# Antibody substitutions at the surface of a phage portal protein

The target is a phage portal protein from Paenibacillaceae.

Target sequence: MSLNDSVKAIAEGCVNAMKLADVMPGVVVSAGPLVVRADQRLNLDDDFLIVPEHLTEQKLVIGGSEILLRKGLEAGDRVVLIRQQGALNFYVAGRLAP

Starting antibody Fv, numbered sequentially along each chain: VH: QVQLQESGPGLVKPSETLSLTCTVSGFSVSGYFWHWVRQAPGKGLEWLGVIAGNGDTAYNTPFTSRLTISVDTSKNQFSLKLSSVTAADTAVYYCARPGSRDSHHWGQGTLVTVSS VL: EIVLTQSPDFQSVTPKEKVTITCRASQSVGDRLHWYQQKPDQSPKLLIKHASSLQSGIPSRFSGSGSGTDFTLTINSLEAEDAATYYCQQIYRSSSTFGQGTKLEIK

Folding the sequences together gives this model.
């Protein structure tokens, strides 16, 4: 192993330890409770997921009838995840189109 | 069914390193988050840290200089090492997997005594 | 570091009465607050997740409320089996702390 290879490996290790913000794909495994699989490997439970209001269900009740204005996350949904810098938390940034 | 089992020495001498292993059955260690929690005799619960199955960690602030949590995917285990122990580190140590409503699991706990 | 302070530390209560335990955080944790029950020589048992979500298999007499810094665990119509120590836990931004605990005994 060359000196150049060793320096590169140390540098990569340092950068990875910083837990920089990163964008990655996710798939909703379940919605009640919310579980999202990040990068096809790591299941994020709801303690580590931050869901914006636009991905939560919204209903309107008019005259005893419910009208669904916005659906929440559902199993099978593909999402965009953003890792919070310096943390293990992920923001669910959006639902991908089918 | 999911089981978590702590193992390791029950007696550790002061200034040495406390080393515990949690063996996981029923789930792959690589796919989830794993916690260590301890409880000194007669005292409350104290969170030590968490490791994601990909190796990322977060530690409780007082322990950042002494605590290492690691995962071994080949053995389906995760481990704790706490260096420079004192009598204050005597406690029951629990490994745990928090999760969905039906999959929140704790090990039975193991007492570790720090004594000469 | 986020400090959780529970109240009371200890309470002796009569069966079938309503019991309220509080947990105050030194800074806002949103809804990232859990409640646990622990009986002697047992591992803690999760009762309430995210301030108010009752866990599967937990009797409906348990409920949780609150957000931000002030949280409450309520046991409606206390039963003998509820004698235990109760802990709140926050897990905000991947770190966590526990409250000091509240011990409930039956009169």
């Amino acid at each position: 192993m060359s000196l150049n290879d060793s320096v590169k490996a140390i540098a990569e290790g340092c950068v990875n330890a910083m837990k920089l913000a990163d964008v990655m794909p996710g798939v909703v495994v379940s919605a009640g409770p919310l579980v999202v699989r990040a990068d096809q490997r790591l299941n994020l439970d709801d303690d580590f997921l931050i869901v914006p209001e636009h991905l939560t269900e919204q209903k309107l009740v008019i005259g005893g009838s419910e009208i669904l204005l916005r659906k929440g996350l559902e199993a099978g949904d593909r999402v965009v995840l953003i890792r919070q810098q310096g943390a293990l938390n992920f923001y669910v940034a959006g639902r991908l189109a089918p | 069914q999911v089981q978590l089992q702590e193992s390791g020495p029950g007696l550790v001498k002061p200034s040495e390193t406390l080393s515990l292993t949690c063996t996981v059955s029923g789930f792959s260690v690589s796919g989830y988050f794993w916690h260590w929690v301890r409880q000194a005799p007669g005292k409350g619960l104290e969170w030590l840290g968490v490791i994601a199955g990909n190796g990322d960690t977060a530690y409780n602030t007082p322990f950042t200089s002494r605590l290492t949590i690691s995962v071994d995917t080949s053995k389906n285990q995760f481990s704790l090492k706490l260096s420079s122990v004192t009598a204050a580190d005597t406690a029951v140590y629990y490994c745990a997997r928090p999760g969905s409503r039906d999959s929140h699991h704790w090990g039975q706990g193991t007492l570790v005594t720090v004594s000469s | 570091e986020i400090v959780l302070t529970q109240s009371p530390d200890f309470q002796s209560v009569t069966p079938k009465e309503k019991v309220t335990i509080t947990c105050r955080a030194s800074q806002s944790v949103g809804d990232r607050l859990h409640w646990y029950q622990q009986k002697p020589d047992q591992s803690p048992k999760l009762l309430i997740k995210h301030a108010s979500s009752l866990q599967s298999g937990i009797p409906s007499r348990f409920s949780g409320s609150g957000s931000g810094t002030d949280f409450t665990l309520t046991i409606n119509s206390l039963e003998a089996e509820d004698a235990a120590t109760y802990y709140c836990q926050q897990i905000y931004r991947s770190s966590s702390t526990f409250g000091q605990g509240t011990k409930l005994e039956i009169k």

All structures and outcomes described here are computed predictions, not measurements, and real binding may differ.

## Trial 1

Heavy-chain Arg101, a CDR-H3 residue that only grazes target Pro33, changes to Gly. The modelled interaction gets stronger, and this becomes the working design. Gly101 makes no lasting contact, but light-chain Lys49, already paired with target Asp46, gains a salt bridge to Asp47. Removing a long side chain may let the antibody settle against these acidic residues.

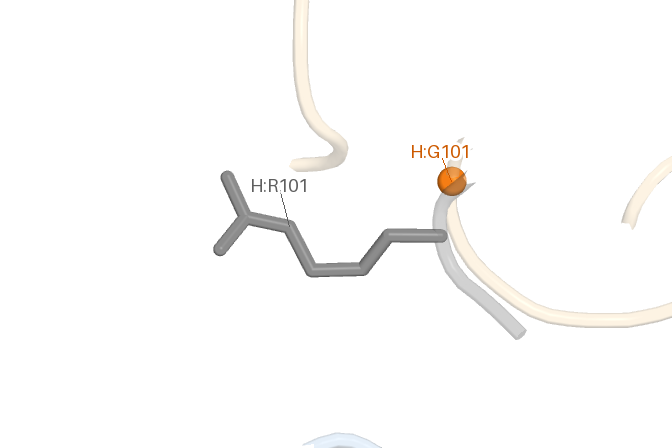
Heavy-chain Arg101 to Gly, old in gray and new in orange, with no target residue (blue in other close-ups) near enough to draw. In every panel, a dashed line is a polar contact in that particular model; some don't hold up in repeat predictions, and the text doesn't count them.

## Trial 2

The substitutions are heavy-chain Ser28 to Leu and Pro98 to Met, with light-chain Ile91 to His and Arg93 to Asn. Ser28 has no stable contact, Pro98 brushes target Asp45, Ile91 rests against target Asp47, and Arg93 skims target Gln84, Gln85, Ala87 and Asn89.

The variant is expected to be a stronger binder, and all four substitutions are kept. In CDR-L3, His91 meets target Phe48 as well as Asp47, and Asn93 hydrogen-bonds to target Asn89. Heavy-chain Ala58 reaches target Leu88, while Leu28 and Met98 make little or no contact. A closer CDR-L3 fit is a plausible cause, though no substitution is isolated.

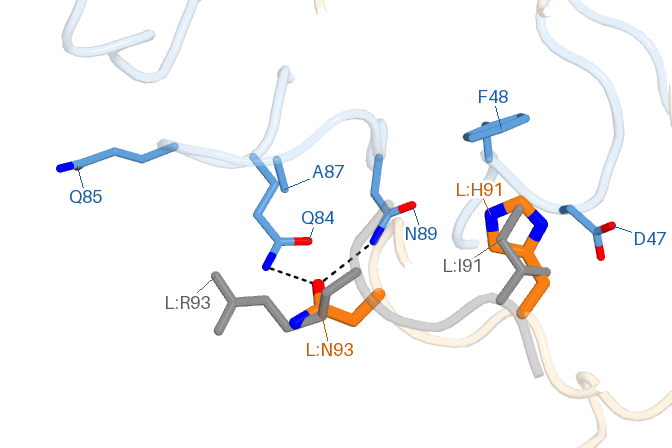
Light-chain Arg93 to Asn and Ile91 to His, with target Asp47, Phe48 and Asn89.

## Trial 3

Heavy-chain Gly31, whose backbone in CDR-H1 hydrogen-bonds to target Asn43, changes to Asp. The modelled interaction holds about level, and the working design stays. Asp31 makes the same bonds, probably because they need no particular side chain.

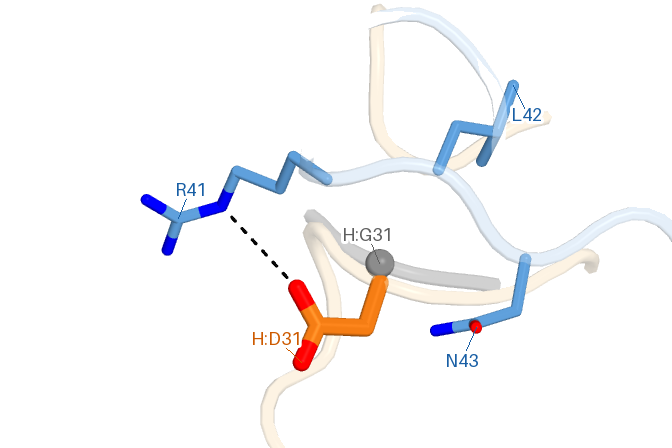
Heavy-chain Gly31 to Asp, with target Arg41, Leu42 and Asn43.

## Trial 4

Heavy-chain Gly53 in CDR-H2, in faint contact with target Leu42, changes to Tyr. A much weaker binder is expected, so Gly stays. Tyr53 lies against target Arg41 and Leu42, but heavy-chain Asp56 loses its salt bridge to target Arg83, and heavy-chain Ala58 leaves target Leu88. Making room for the ring probably displaces the loop.

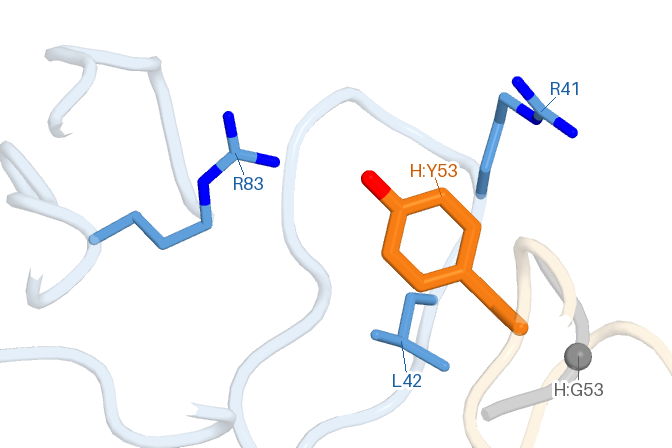
Heavy-chain Gly53 to Tyr, with target Arg41, Leu42 and Arg83.

## Trial 5

Heavy-chain Ser30, which brushes target Arg41 and Leu42, changes to Gly. Predicted binding is much the same, and Ser is retained. Gly30 still grazes Leu42, and the missing hydroxyl seems to have contributed little.

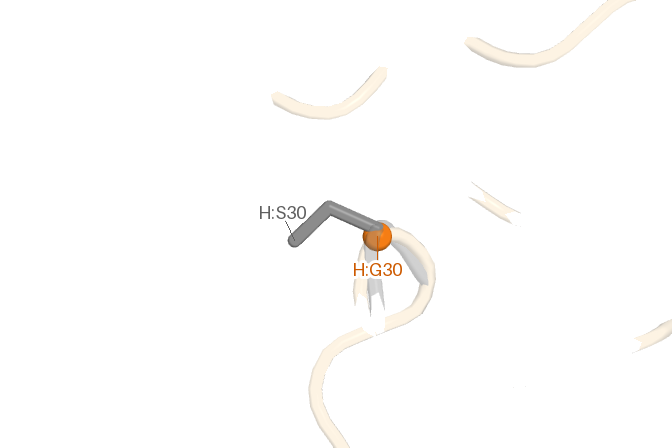
Heavy-chain Ser30 to Gly, with no target residue near enough to draw.

## Trial 6

Heavy-chain Asn54 to Trp and Met98 to Glu accompany light-chain Asn93 to Arg. Asn54 lightly touches target Leu42, Met98 skims target Asp45 and Asp47, and Asn93 hydrogen-bonds to target Asn89.

The modelled interaction gets weaker, and the set is dropped. Trp54 spreads over target Met24, Ala38, Arg41, Leu42 and Phe90, while Arg93 trades the hydrogen bond for packing against target Ile50 and Asn89. Glu98 puts a negative charge near target Asp47, which loses its bridge to light-chain Lys49. That repulsion may outweigh the added packing.

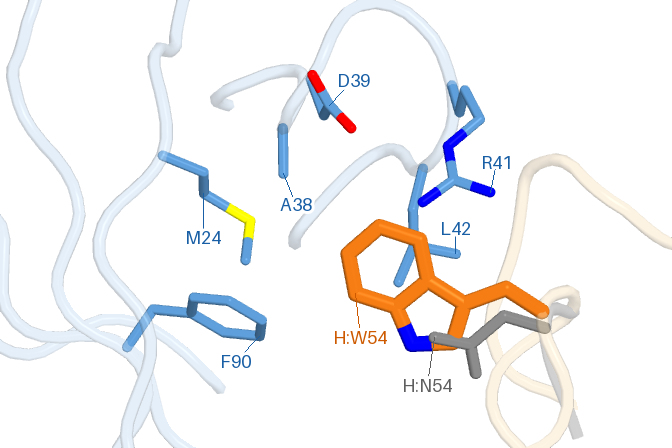
Heavy-chain Asn54 to Trp, with target Met24, Ala38, Arg41, Leu42 and Phe90.

## Trial 7

The heavy chain takes Gly31 to Asp, Phe33 to Pro and His104 to Asn. Gly31 bonds to target Asn43, Phe33 covers a hydrophobic patch of target Leu42, Leu44, Phe48 and Leu88, and His104 has no lasting contact.

The variant is expected to be a comparable binder and is not adopted. Asp31 keeps the backbone bonds and Asn104 stays free. Pro33 reaches only Phe48, but heavy-chain Val50 and Ala52 add contacts on the patch, perhaps compensating. Light-chain Lys49 loses its bridge to target Asp46, and light-chain His50 its hydrogen bond to target Asp47.

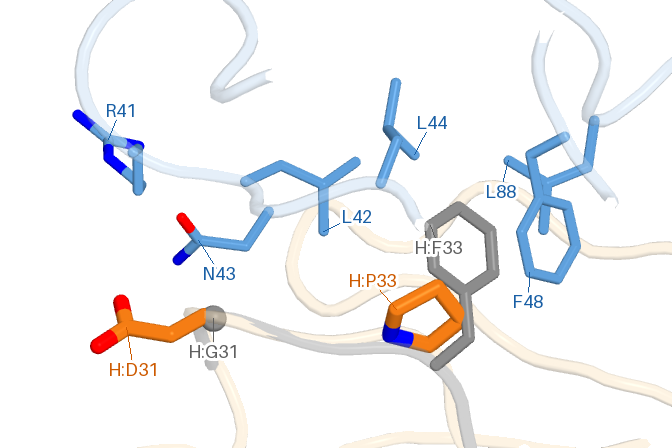
Heavy-chain Phe33 to Pro and Gly31 to Asp, with target Leu42, Asn43, Leu44, Phe48 and Leu88.

## Trial 8

Heavy-chain Ser30, at the fringe of target Arg41 and Leu42, changes to Thr. The modelled interaction scarcely changes, and Ser stays. Thr30 touches the same residues just as lightly, so its extra methyl group apparently finds nothing to fill.

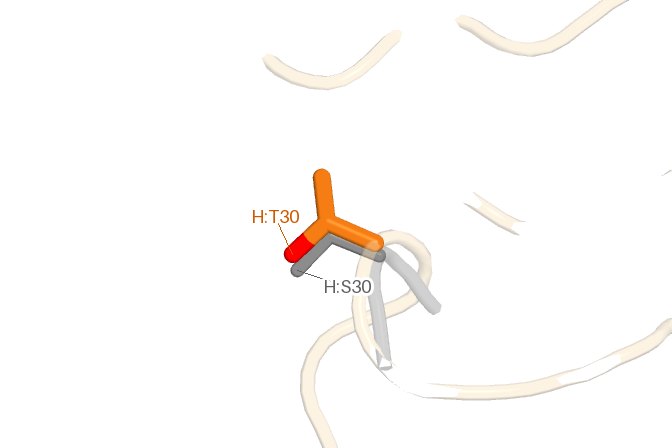
Heavy-chain Ser30 to Thr, with no target residue near enough to draw.

## Trial 9

Heavy-chain Gly53, which grazes target Leu42, changes to Val. The modelled interaction gets much weaker, and Val is discarded. It finds no stable partner, and heavy-chain Asp56, Ala58 and Ser100 lose their respective holds on target Arg83, Leu88 and Pro33. New bonds from heavy-chain Arg97 to target Asp45 and light-chain Tyr92 to target Asn89 do not compensate. Since Tyr is also costly, the loop probably needs glycine's small size or backbone freedom.

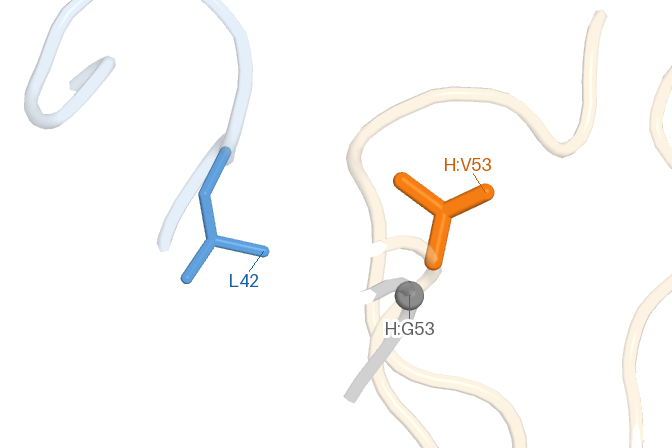
Heavy-chain Gly53 to Val, with target Leu42.

## Trial 10

Heavy-chain Ser100 in CDR-H3, resting against target Pro33, changes to Gly. A similar binder is expected, and the working design stands. Gly100 only skims target Pro33 and Asp46, which suggests that the original packing matters little.

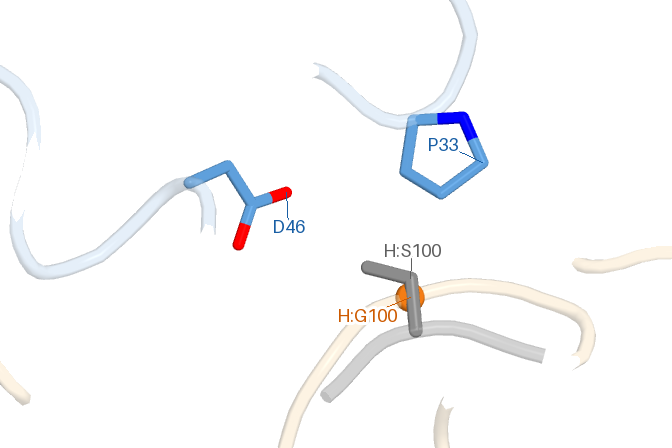
Heavy-chain Ser100 to Gly, with target Pro33 and Asp46.

## Trial 11

The heavy-chain substitutions are Phe33 to Leu, Met98 to Tyr and Gly99 to Lys. Phe33 covers the hydrophobic patch, Met98 brushes target Asp45 and Asp47, and Gly99 brushes Asp45.

The variant is expected to be a weaker binder and is set aside. Leu33 holds target Leu44, Phe48 and Leu88 but not Leu42, Tyr98 grazes Asp45, and Lys99 finds no partner. Heavy-chain Val50 and Ala52 gain patch contacts as Ala58 withdraws, and light-chain Ser94 gains a backbone hydrogen bond with target Asn89. These mixed changes do not clearly explain the result.

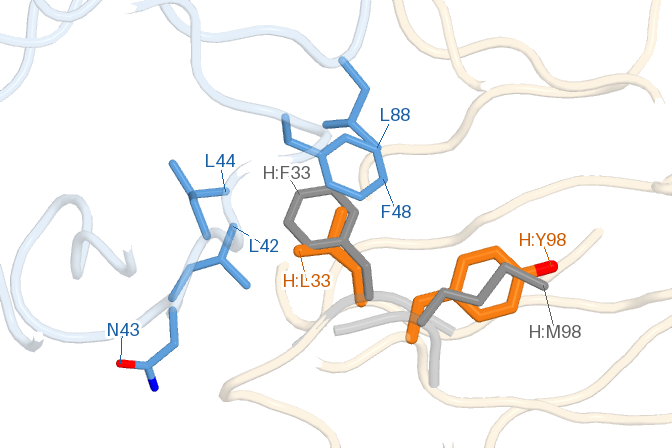
Heavy-chain Phe33 to Leu and Met98 to Tyr, with target Leu42, Leu44, Phe48 and Leu88.

## Trial 12

Light-chain His50 in CDR-L2, which lies against target Asp46 and hydrogen-bonds to Asp47, changes to Ser. Predicted binding stays about even, and His is retained. Ser50 only brushes Asp46, but light-chain Arg32, His34 and Lys49 may hold the acidic loop well enough.

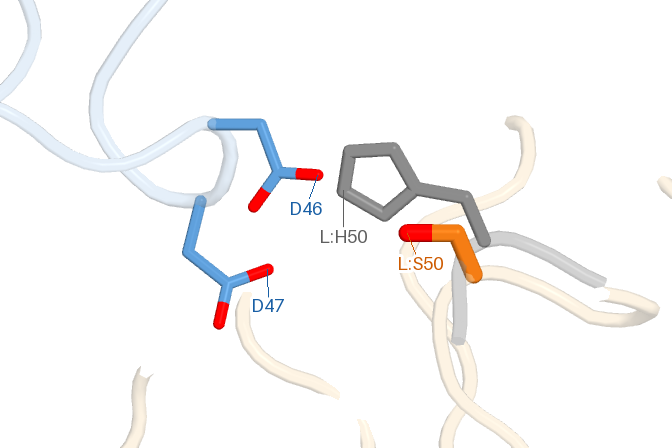
Light-chain His50 to Ser, with target Asp46 and Asp47.

## Trial 13

Heavy-chain Gly31 to Asp and Phe33 to Leu join light-chain Ser94 to Gly. Gly31 bonds to target Asn43, Phe33 covers the hydrophobic patch, and Ser94 rests against target Leu88 and hydrogen-bonds to its backbone.

The modelled interaction gets stronger, and all three enter the working design. Asp31 keeps the backbone bonds, Leu33 reaches the whole patch, and Gly94 only grazes target Leu88 and Asn89. In the heavy chain, Ser30 gains a hydrogen bond to target Arg41, Val50 meets target Phe48, and Ala58 leaves Leu88. Smaller residues at 33 and 94 may allow closer seating. Asp31 alone is neutral in trial 3, but the other contributions cannot be separated.

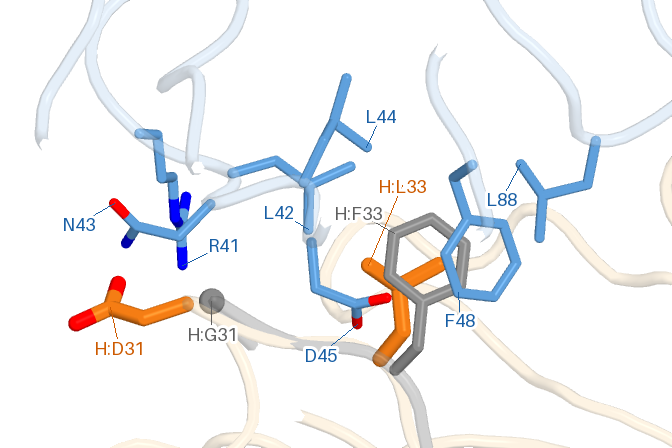
Heavy-chain Phe33 to Leu and Gly31 to Asp, with target Arg41, Leu42, Asn43, Leu44, Phe48 and Leu88.

## Trial 14

Heavy-chain Asn54, lightly touching target Leu42, changes to Asp. The modelled interaction is essentially unchanged, so Asn stays. Asp54 forms a salt bridge with target Arg83, while heavy-chain Asp56 adds one with target Lys19 and meets target Leu88. The cost of stripping water from these charges may cancel their attraction.

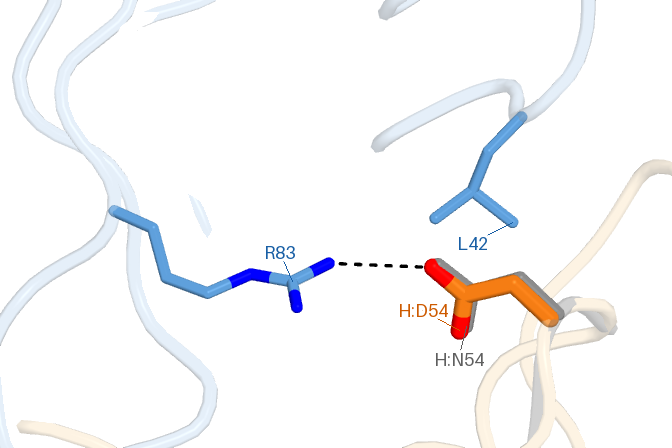
Heavy-chain Asn54 to Asp, with target Leu42 and Arg83.

## Trial 15

The heavy chain takes Asp31 to Tyr, Leu33 to Arg and Gly99 to Thr. Asp31 bonds to target Asn43, Leu33 occupies the hydrophobic patch, and Gly99 skims target Asp45.

A much weaker binder is expected, and the set is dropped. The antibody cannot be placed reliably, so its new contacts are unknown. A charged Arg on the hydrophobic patch is a likely cause, although the other substitutions may contribute.

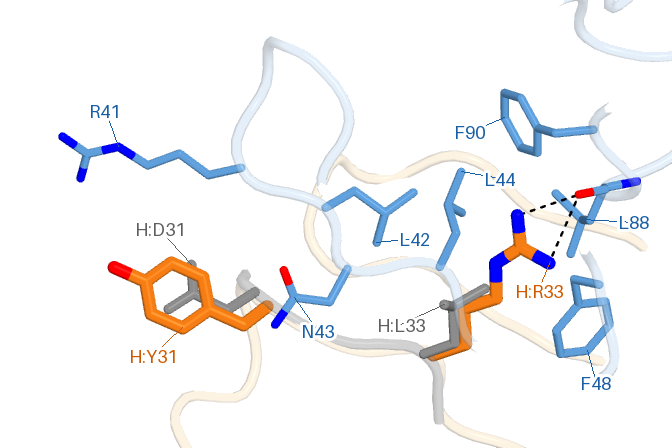
Heavy-chain Leu33 to Arg and Asp31 to Tyr, with target Leu42, Asn43, Leu44, Phe48 and Leu88.

## Trial 16

Heavy-chain Ser30, now hydrogen-bonded to target Arg41, changes to Gly. Predicted binding hardly moves, and the working design stands. Gly30 merely brushes target Arg41 and Leu42, so the bond appears dispensable.

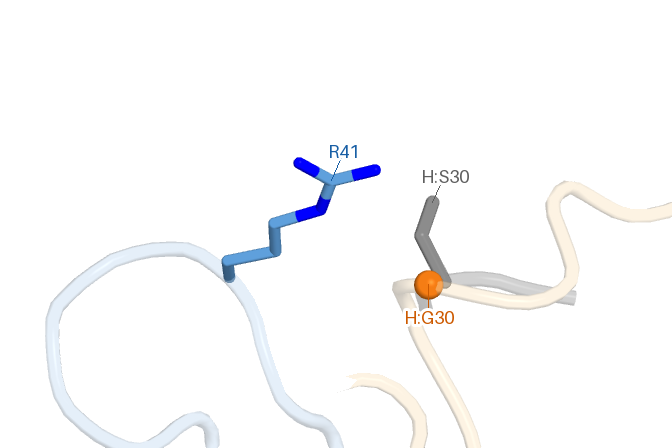
Heavy-chain Ser30 to Gly, with target Arg41.

## Trial 17

Heavy-chain Leu33 to Tyr and Thr57 to Val come with light-chain Arg32 to Lys and Gly94 to Leu. Leu33 occupies the patch, Thr57 grazes target Lys19 and Leu88, Arg32 bonds to the backbone of target Asp46 and Leu49, and Gly94 skims target Leu88 and Asn89.

The modelled interaction gets much weaker, and none is kept. Tyr33 covers the patch and bonds to the Leu88 backbone, Val57 grazes Leu88, Lys32 preserves the backbone bonds, and Leu94 meets target Ala87. Heavy-chain Arg97 pairs with target Asp45. However, heavy-chain Val50 and Ala52 lose target Phe48 and Leu42, respectively, and heavy-chain Asp56 exchanges its bridge to target Arg83 for contact with Leu88. Added bulk may push CDR-H2 out of position.

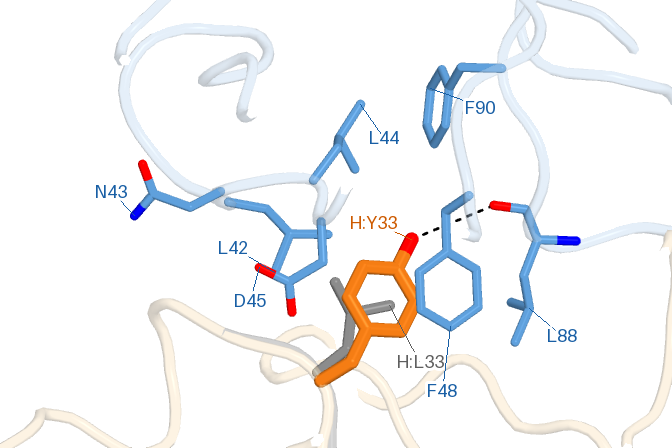
Heavy-chain Leu33 to Tyr, with target Leu42, Leu44, Phe48 and Leu88.

## What this target wants from a binder

The best design carries the substitutions of trials 1, 2 and 13 and is expected to be a much stronger binder than the starting antibody.

Final design: VH: QVQLQESGPGLVKPSETLSLTCTVSGFLVSDYLWHWVRQAPGKGLEWLGVIAGNGDTAYNTPFTSRLTISVDTSKNQFSLKLSSVTAADTAVYYCARMGSGDSHHWGQGTLVTVSS VL: EIVLTQSPDFQSVTPKEKVTITCRASQSVGDRLHWYQQKPDQSPKLLIKHASSLQSGIPSRFSGSGSGTDFTLTINSLEAEDAATYYCQQHYNGSSTFGQGTKLEIK

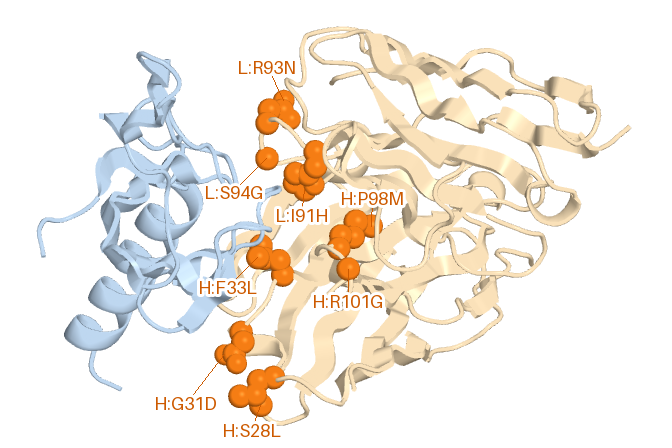
The final complex, with the target pale blue, the antibody pale orange and side chains that differ from the start as orange spheres.

The predictions favor nonpolar cover for target Leu42, Leu44, Phe48 and Leu88, supplied by a moderately sized residue such as Leu at heavy-chain 33, with Val50 and Ala52 alongside. Heavy-chain position 31 holds target Asn43 through its backbone and accepts Gly or Asp. In CDR-H2, they favor Gly53 and an intact salt bridge from Asp56 to target Arg83.

Around target Asp46 and Asp47, the favored partners are basic or hydrogen-bonding side chains: light-chain Arg32, His34 and Lys49, with His91 packed nearby. Gly is preferred to Arg at heavy-chain 101, while heavy-chain 30 and 100 and light-chain 50 tolerate smaller residues.

The clearest thing to avoid is bulk at heavy-chain 53. Combined substitutions also argue, less firmly, against charge on the hydrophobic patch, an acid near target Asp47, and crowding near target Leu88. Extra contacts do not in themselves improve predicted binding, especially when existing ones are displaced.